Designing a minibinder against an alginate biosynthesis protein

The target was an alginate biosynthesis protein from Xanthomonadaceae, or possibly one domain of it. Its site was a largely helical surface, with hydrophobic side chains bordered by charged ones.

Target sequence: MQRNPLQAEHILMDLADLFRAALGGPDQVTLEAELTLTRRYLEIEQARLGERLTVHWDLPSPLPTIQTPLLSIQPLVENAICHGIEPSLTGGLVRIQVQALAREVRIEIRNPMPMSKARPVRSHQLGLQAVRARLAALGSGRAQLLTSQQGDDYVSTIHLPAEE

The starting binder was a helical miniprotein of 92 residues: HRRDRRDDRRDEREIIDLLREIWRHMRRLADRALEGRRSGKLSPEFRRDVRELESPAPRFARKIAENGDDDEKIREPLEELLELAQEGLDAQ

Backbone model:
Amino acid sequence: MQRNPLQAEHILMDLADLFRAALGGPDQVTLEAELTLTRRYLEIEQARLGERLTVHWDLPSPLPTIQTPLLSIQPLVENAICHGIEPSLTGGLVRIQVQALAREVRIEIRNPMPMSKARPVRSHQLGLQAVRARLAALGSGRAQLLTSQQGDDYVSTIHLPAEE
Amino acid sequence: HRRDRRDDRRDEREIIDLLREIWRHMRRLADRALEGRRSGKLSPEFRRDVRELESPAPRFARKIAENGDDDEKIREPLEELLELAQEGLDAQ
């Protein structure tokens, strides 16, 4: 069964909702809303990159009912595409995983290690800095973005305190 | 006037590229809006410019829904929206 076709009208409506939220809405949205935005972006990139991009969603059912800063996940996925997939001639896998744990919700974005030195490191750092700033603005000190290399993969993980 | 299959594939790729560029431009504008609100530096001029994109985007989406099978007819609204988003990013 073929995936849903790219529908420009839905993409534009989601972007209008993003502007409304950014200009005057709450600084936080549900995790579901942020993942919906992220999925729409990935649909565009899937259409553009074709078989070079495989996206795997590993989400609990139901999703945790938790808030996250607006534009806290989509930029990490954008980085995964730009630095993990585009430099690779054969492409690769981007995995988005959400784990509902006793004291936190964990959101992990995993992509292949970058292979091209032509991509500027600055754009990667700016995306990470923006997400870190949005998490820091929550004020808890426990919300954070951690990054690491795990084997052949680059991993970005958001930790959102859940209980208490 | 209909076009052959080769032209249809080229037009589809152009539409996808336009949507990607629109997304990236509008996401950057949204980032600026969020940063401006957090820092207290959101100017009335920037707020007005971004609001102009919020209002037209549903209008452009309607145009596309009305012409969804005709890539030639949806290209122009997408190009107009991209121009508006670029102007917002270029604003001094």
């Amino acid at each position: 069964m073929q995936r849903n076709p790219l529908q420009a009208e839905h993409i534009l409506m989601d972007l209008a909702d993003l502007f409304r939220a950014a200009l005057g809405g709450p600084d936080q949205v549900t995790l579901e809303a942020e993942l919906t935005l992220t999925r729409r972006y990935l649909e565009i990139e899937q259409a553009r990159l074709g078989e070079r991009l495989t996206v795997h969603w590993d989400l609990p059912s139901p999703l945790p009912t938790i808030q996250t800063p607006l534009l806290s996940i989509q930029p990490l996925v954008e980085n995964a595409i730009c630095h993990g997939i585009e430099p690779s001639l054969t492409g690769g896998l981007v995995r988005i995983q959400v784990q509902a744990l006793a004291r936190e919700v964990r959101i992990e974005i995993r992509n292949p290690m970058p292979m091209s030195k032509a991509r500027p490191v600055r754009s990667h750092q700016l995306g990470l800095q923006a997400v870190r700033a949005r998490l820091a603005a929550l004020g808890s000190g426990r919300a954070q973005l951690l990054t690491s290399q795990q084997g052949d993969d680059y991993v970005s993980t958001i930790h959102l305190p859940a209980e208490e | 006037h209909r076009r052959d299959r080769r032209d249809d594939r080229r037009d589809e790729r152009e539409i996808i590229d336009l949507l990607r560029e629109i997304w990236r431009h509008m996401r950057r504008l949204a980032d600026r809006a969020l940063e401006g609100r957090r820092s207290g530096k959101l100017s009335p001029e920037f707020r007005r410019d971004v609001r102009e994109l919020e209002s037209p985007a549903p209008r452009f989406a309607r145009k596309i829904a009305e012409n969804g099978d005709d890539d030639e007819k949806i290209r122009e609204p997408l190009e107009e929206l991209l121009e508006l988003a670029q102007e917002g990013l270029d604003a001094q």

The binder's first helix ran from target Arg48, past Tyr41 and Leu15, to the loop around Gly25. Its second helix lay along target residues Ala8 to Leu23, and its third reached target Leu12. All structures and binding outcomes described here were computed by a predictive model, and none was measured. Each trial made substitutions in the binder and was compared with the best design so far.

1. Ala30 to Gly, Arg37 to Ser, Leu53 to Ile and Ala61 to Leu were together predicted to impair binding. Arg37 had hydrogen-bonded to the backbone of target Ala21, Ala22 and Gly25 and formed a salt bridge with Asp27, whereas the short serine made no lasting contact. Gly30 lacked the methyl group that had rested against target Leu18 and Phe19. Either loss could have contributed, and the starting design was kept.

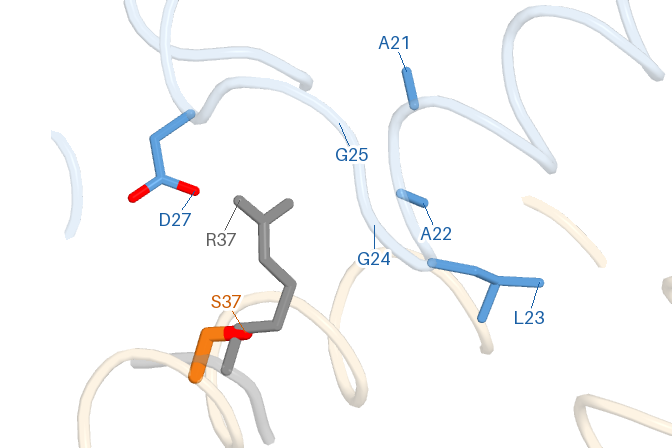
Arg37 to Ser beside target Ala21 to Gly25 and Asp27, with the old side chain in gray, the new one in orange and target residues in blue. Each close-up shows one of several predicted models, with close polar atoms joined by dashes; some don't hold up in repeat predictions, and the text doesn't count them.

2. Ile22 to Leu and Arg37 to Ile were predicted to be harmless, but brought no gain and were not kept. Ile37 gave up the arginine's polar bonds and touched only target Leu23, while Leu22 settled against target Leu15. Either the new packing offset the loss, or those bonds added little.

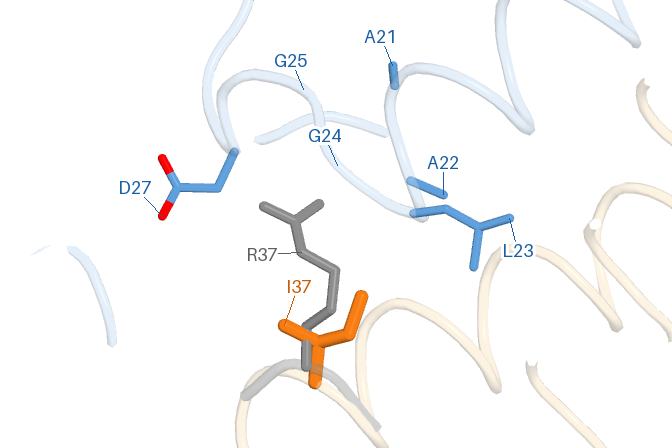
Arg37 to Ile beside target Ala21 to Gly25 and Asp27.

3. With Arg38 to Trp and Phe60 to Met, the binder was predicted to bind about as well as before, and neither substitution was retained. Trp38 only grazed target Asp27, and Met60 remained as marginal to target Leu12 as the phenylalanine had been. Both positions seemed too peripheral to matter much.

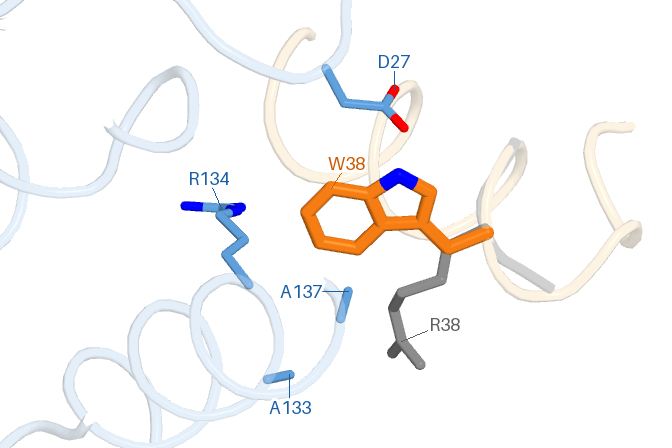
Arg38 to Trp near target Asp27, Ala133, Arg134 and Ala137.

4. Ile16 to Val and Leu34 to Gln were expected neither to help nor to hurt, so the starting design stood. Val16 still met target Ala47 and Arg48. Gln34 lost the leucine's contact with target Leu70 and Leu71 but hydrogen-bonded to target Arg134, plausibly an even exchange.

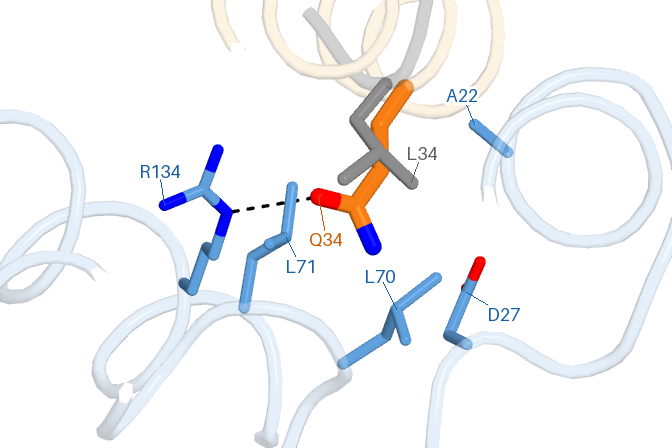
Leu34 to Gln among target Ala22, Leu70, Leu71 and Arg134.

5. Asp8 to Arg, Leu53 to Ile, Ile64 to Val and Gly68 to Ser were predicted to improve binding, giving a new best design so far. Val64 touched target Glu9 as well as Ala8, Ile53 stayed against target Phe19, and binder Leu78 gained contact with target Leu12. Binder positions 8 and 68 had no stable partner on the target before or after. These small differences did not clearly explain the gain.

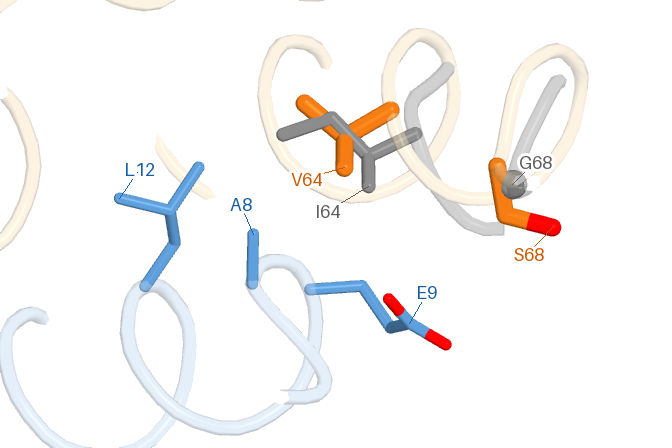
Ile64 to Val and Gly68 to Ser, shown with target Ala8, Glu9 and Leu12.

6. Arg27 to Lys and Pro58 to Lys were predicted to strengthen binding and were carried forward. Lys27 preserved the salt bridge to target Glu78 and the contact with Leu71, while also lying against target Gln74 and Pro75. Lys58 reached target Ala16 in addition to Met13, although it sat near the like charge of target Arg20. A closer fit at position 27, or removal of a proline from the second helix, may have been responsible.

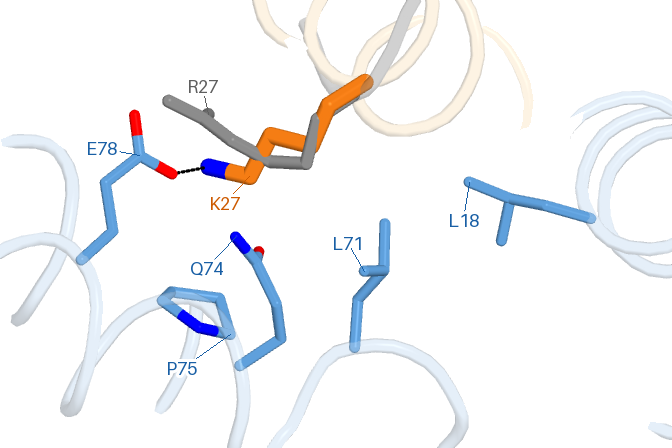
Arg27 to Lys among target Leu71, Gln74, Pro75 and Glu78.

7. A design with Leu34 to Phe, Ile53 to Val, Ala65 to Gln and Leu81 to Lys was predicted to bind far worse and was discarded. The binder shifted on the target, and Phe34 left target Ala22, Leu70 and Leu71 for Asp27, Arg134 and Ala137. Val53 lost target Phe19, and Gln65 lost target Glu9. Lys81 traded hydrophobic contact with target Leu12 for a salt bridge to Asp17, close to the positive Arg20. The damage probably reflected several packing losses at once.

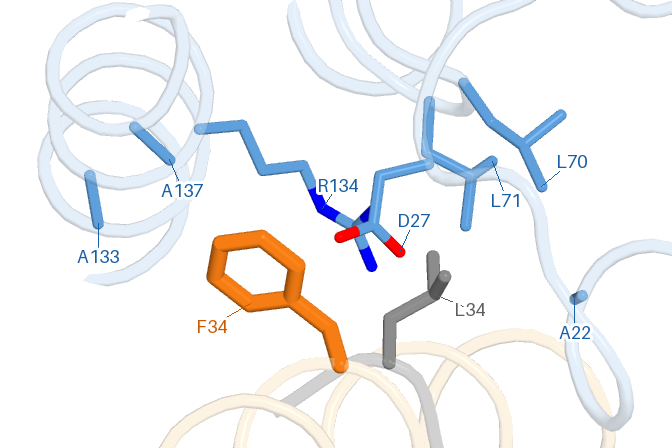
Leu34 to Phe with target Ala22, Asp27, Leu70, Leu71, Arg134 and Ala137.

8. Leu19 to Met, Leu29 to Trp, Glu54 to Asp and Lys58 to Phe were predicted to be harmful as a set and were dropped. Met19 added contact with target Leu12, Trp29 stayed on target Phe19, and Asp54 kept the salt bridge to target Arg20. However, Phe58 lost target Met13 and Ala16, binder Ala30 lost target Phe19, and the third helix lost target Leu12. The bulky tryptophan may have disturbed the neighboring fit.

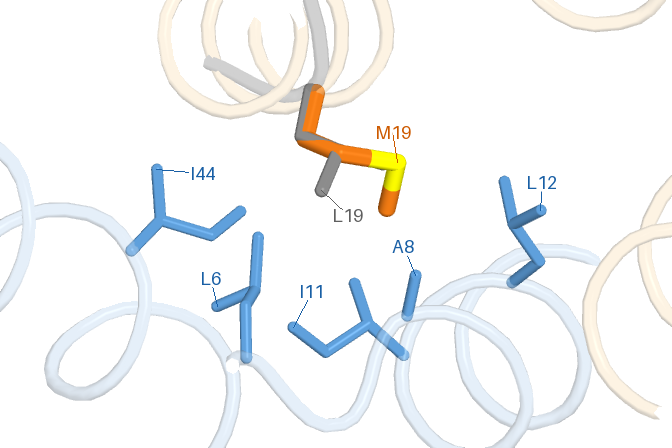
Leu19 to Met among target Leu6, Ala8, Ile11, Leu12 and Ile44.

9. Ile16 to Thr, Trp23 to Phe, Ala33 to Ile and Arg51 to Lys were expected to help, and all entered the best design so far. Phe23 occupied the tryptophan's pocket, lined by target Leu15, Leu37, Arg40, Tyr41 and Ile44, though it no longer reached Ile11. Thr16 added target Leu6, while Ile33 and Lys51 both engaged target Leu23 as binder Arg37 withdrew from it. Better packing was a plausible cause, but no single substitution could be credited.

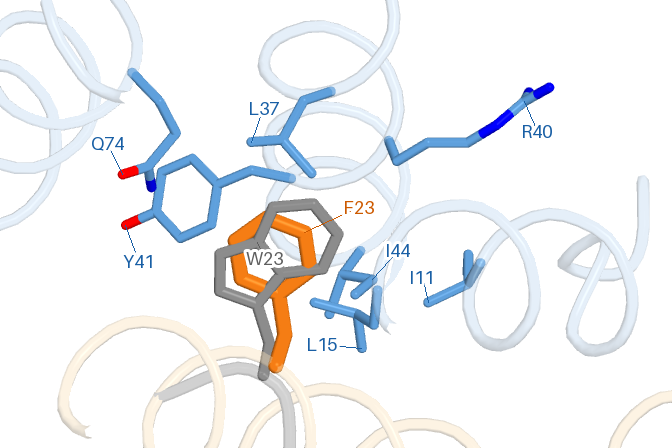
Trp23 to Phe among target Ile11, Leu15, Leu37, Arg40, Tyr41, Ile44 and Gln74.

10. Glu12 to Val, Thr16 to Ile, Ile22 to Arg and Leu81 to Gln were predicted to weaken binding greatly, and none was kept. Val12 gained target Pro5, while Ile16 lost target Leu6. Arg22 placed a charge at the edge of target Leu12 and Leu15, and Gln81 replaced packing against target Leu12 with a hydrogen bond to its backbone. Polar groups probably suited this hydrophobic patch poorly. Binder Ala30 and Val50 also lost target Phe19, although other residues moved onto it.

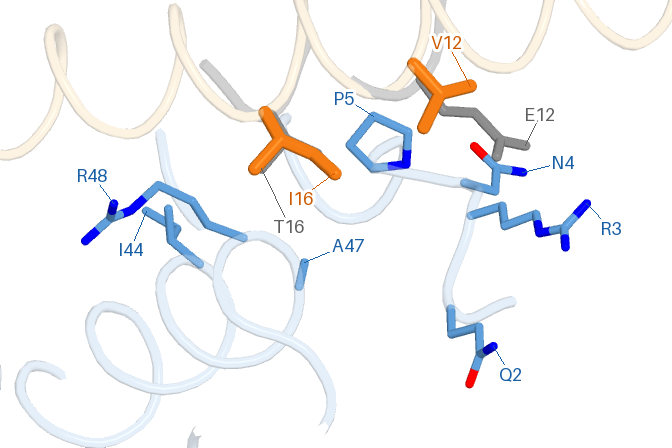
Thr16 to Ile and Glu12 to Val near target Arg3, Pro5, Ala47 and Arg48.

11. Asp17 to Glu and Lys51 to Glu left predicted binding essentially unchanged and were not adopted. Position 17 still only brushed target Arg48. Glu51 lay against target Leu23 as the lysine had, suggesting that this contact depended on the side chain's carbons more than on its charge.

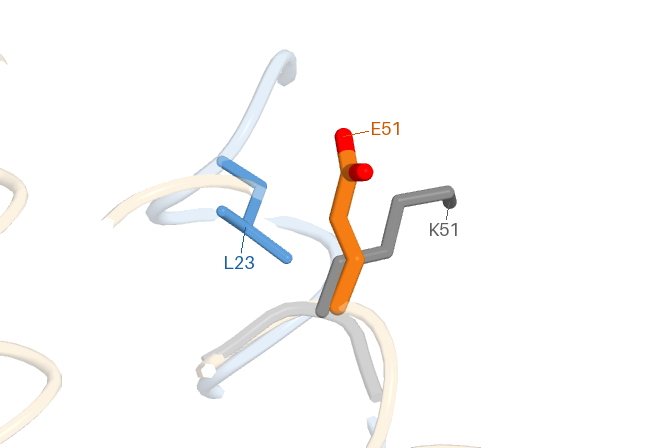
Lys51 to Glu beside target Leu23.

12. Arg9 to Ile, Phe23 to Val, Leu34 to Met and Leu78 to Thr were predicted to impair binding severely and were rejected. Of the pocket that the aromatic ring had filled, Val23 reached only target Leu15, and the binder shifted. Met34 exchanged target Leu71 for Arg134, Thr78 scarcely reached target Leu12, and Ile9 stayed outside the interface. The emptied pocket was the likeliest cause, though it was not tested alone.

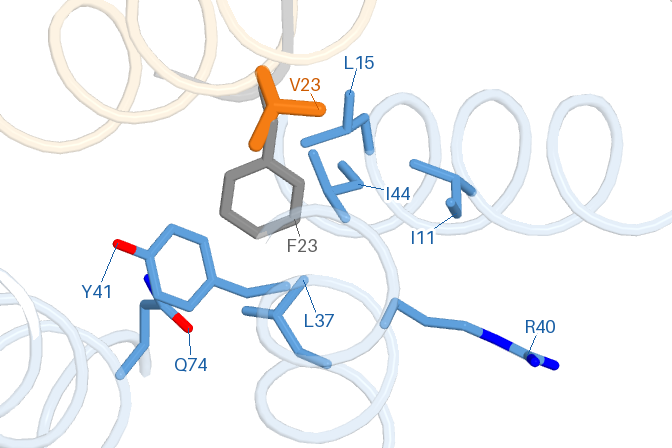
Phe23 to Val among target Leu15, Leu37, Arg40, Tyr41, Ile44 and Gln74.

13. Lys27 to Arg, Ala30 to Gly, Ile33 to Ala and Arg38 to Ser were expected to hurt, so the best design so far remained. Arg27 kept the salt bridge to target Glu78 but lost Gln74 and Pro75. Gly30 gave up close contact with target Leu18 and Phe19, Ala33 lost target Leu23, and Ser38 lost a faint touch on target Ala133. As in trial 1, glycine may have cost both packing and helix stability.

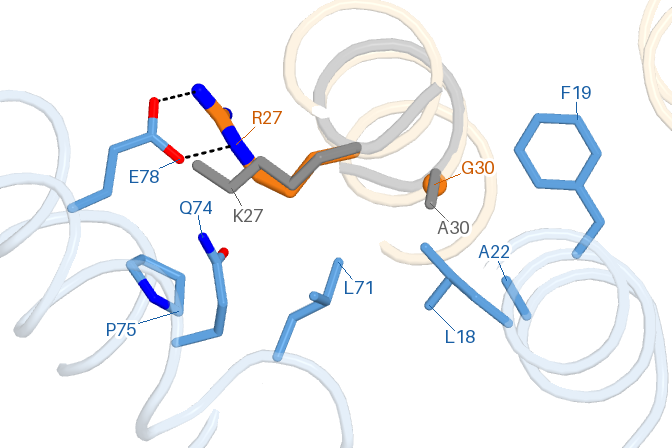
Lys27 to Arg and Ala30 to Gly with target Leu18, Phe19, Gln74, Pro75 and Glu78.

14. Arg24 to Phe, Arg37 to Lys, Glu54 to Arg and Lys58 to Ala were predicted to be harmless overall, without a gain, and were not retained. Phe24 replaced a salt bridge to target Glu78 with packing against it and Tyr41. Lys37 kept the hydrogen bonds to the target backbone but lost target Asp27, while Arg54 and Ala58 disengaged. The binder shifted and made new hydrophobic contacts, which may have compensated for the missing salt bridges.

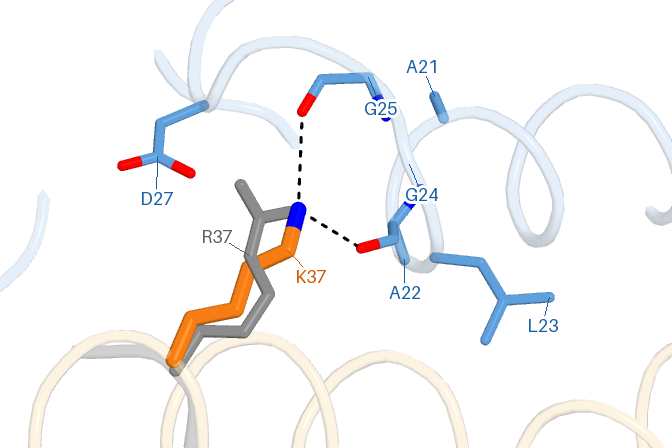
Arg37 to Lys beside target Ala21 to Gly25 and Asp27.

15. With Lys27 to Arg, Leu29 to Ser, Ile33 to Ala and Lys58 to Pro, the binder was predicted to bind much worse, and the set was discarded. Arg27 lost target Pro75, Ala33 lost target Leu23, and Pro58 lost target Ala16. Ser29 still touched target Phe19, but offered its ring little hydrophobic surface. Thinner packing and a proline within a helix probably acted together.

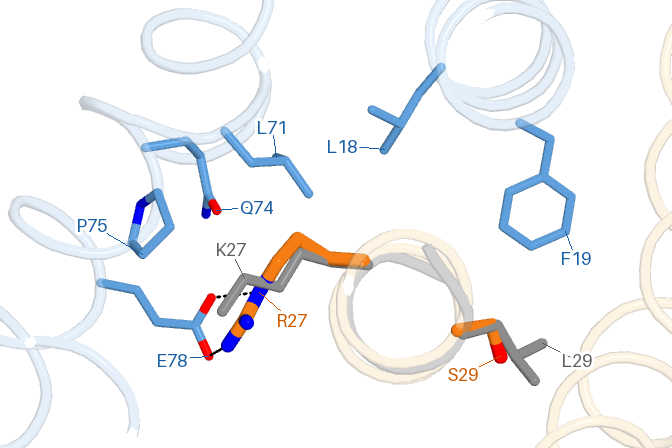
Lys27 to Arg and Leu29 to Ser with target Phe19, Leu71, Gln74, Pro75 and Glu78.

The best design overall came from trial 9 and carried the substitutions of trials 5, 6 and 9. It was predicted to bind far better than the starting design, and its interface was modelled with confidence.

Final sequence: HRRDRRDRRRDEREITDLLREIFRHMKRLADRILEGRRSGKLSPEFRRDVKEIESPAKRFARKVAENSDDDEKIREPLEELLELAQEGLDAQ

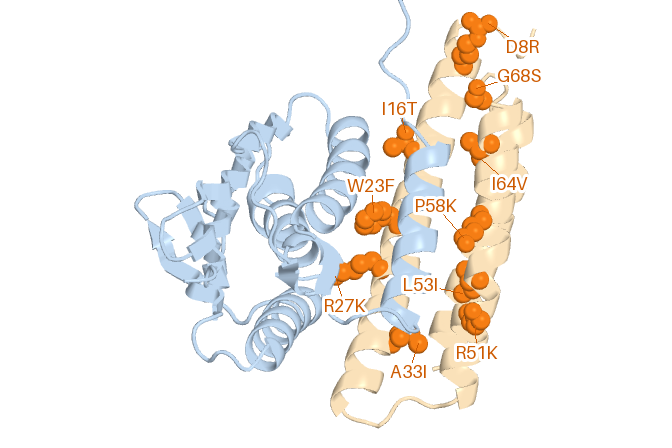
The final complex, with the target in pale blue, the binder in pale orange and side chains that differ from the start as orange spheres.

For this target, the predictions favored broad hydrophobic packing led by the binder's first helix. They favored an aromatic ring at binder position 23, in the pocket by target Leu15, Tyr41 and Ile44. Binder Leu29, Ala30, Ile33 and Ile53 covered the patch around target Phe19 and Leu23, and binder Leu78 and Leu81 covered target Leu12. At the polar border, the preferred design had Lys27 paired with target Glu78, whereas the salt bridges from binder positions 24, 37 and 54 appeared replaceable.

The predictions argued against a small side chain at binder position 23, glycine at 30, serine or tryptophan at 29, proline at 58, and polar residues at 78 or 81. Because substitutions always came in groups, each of these preferences remained an inference.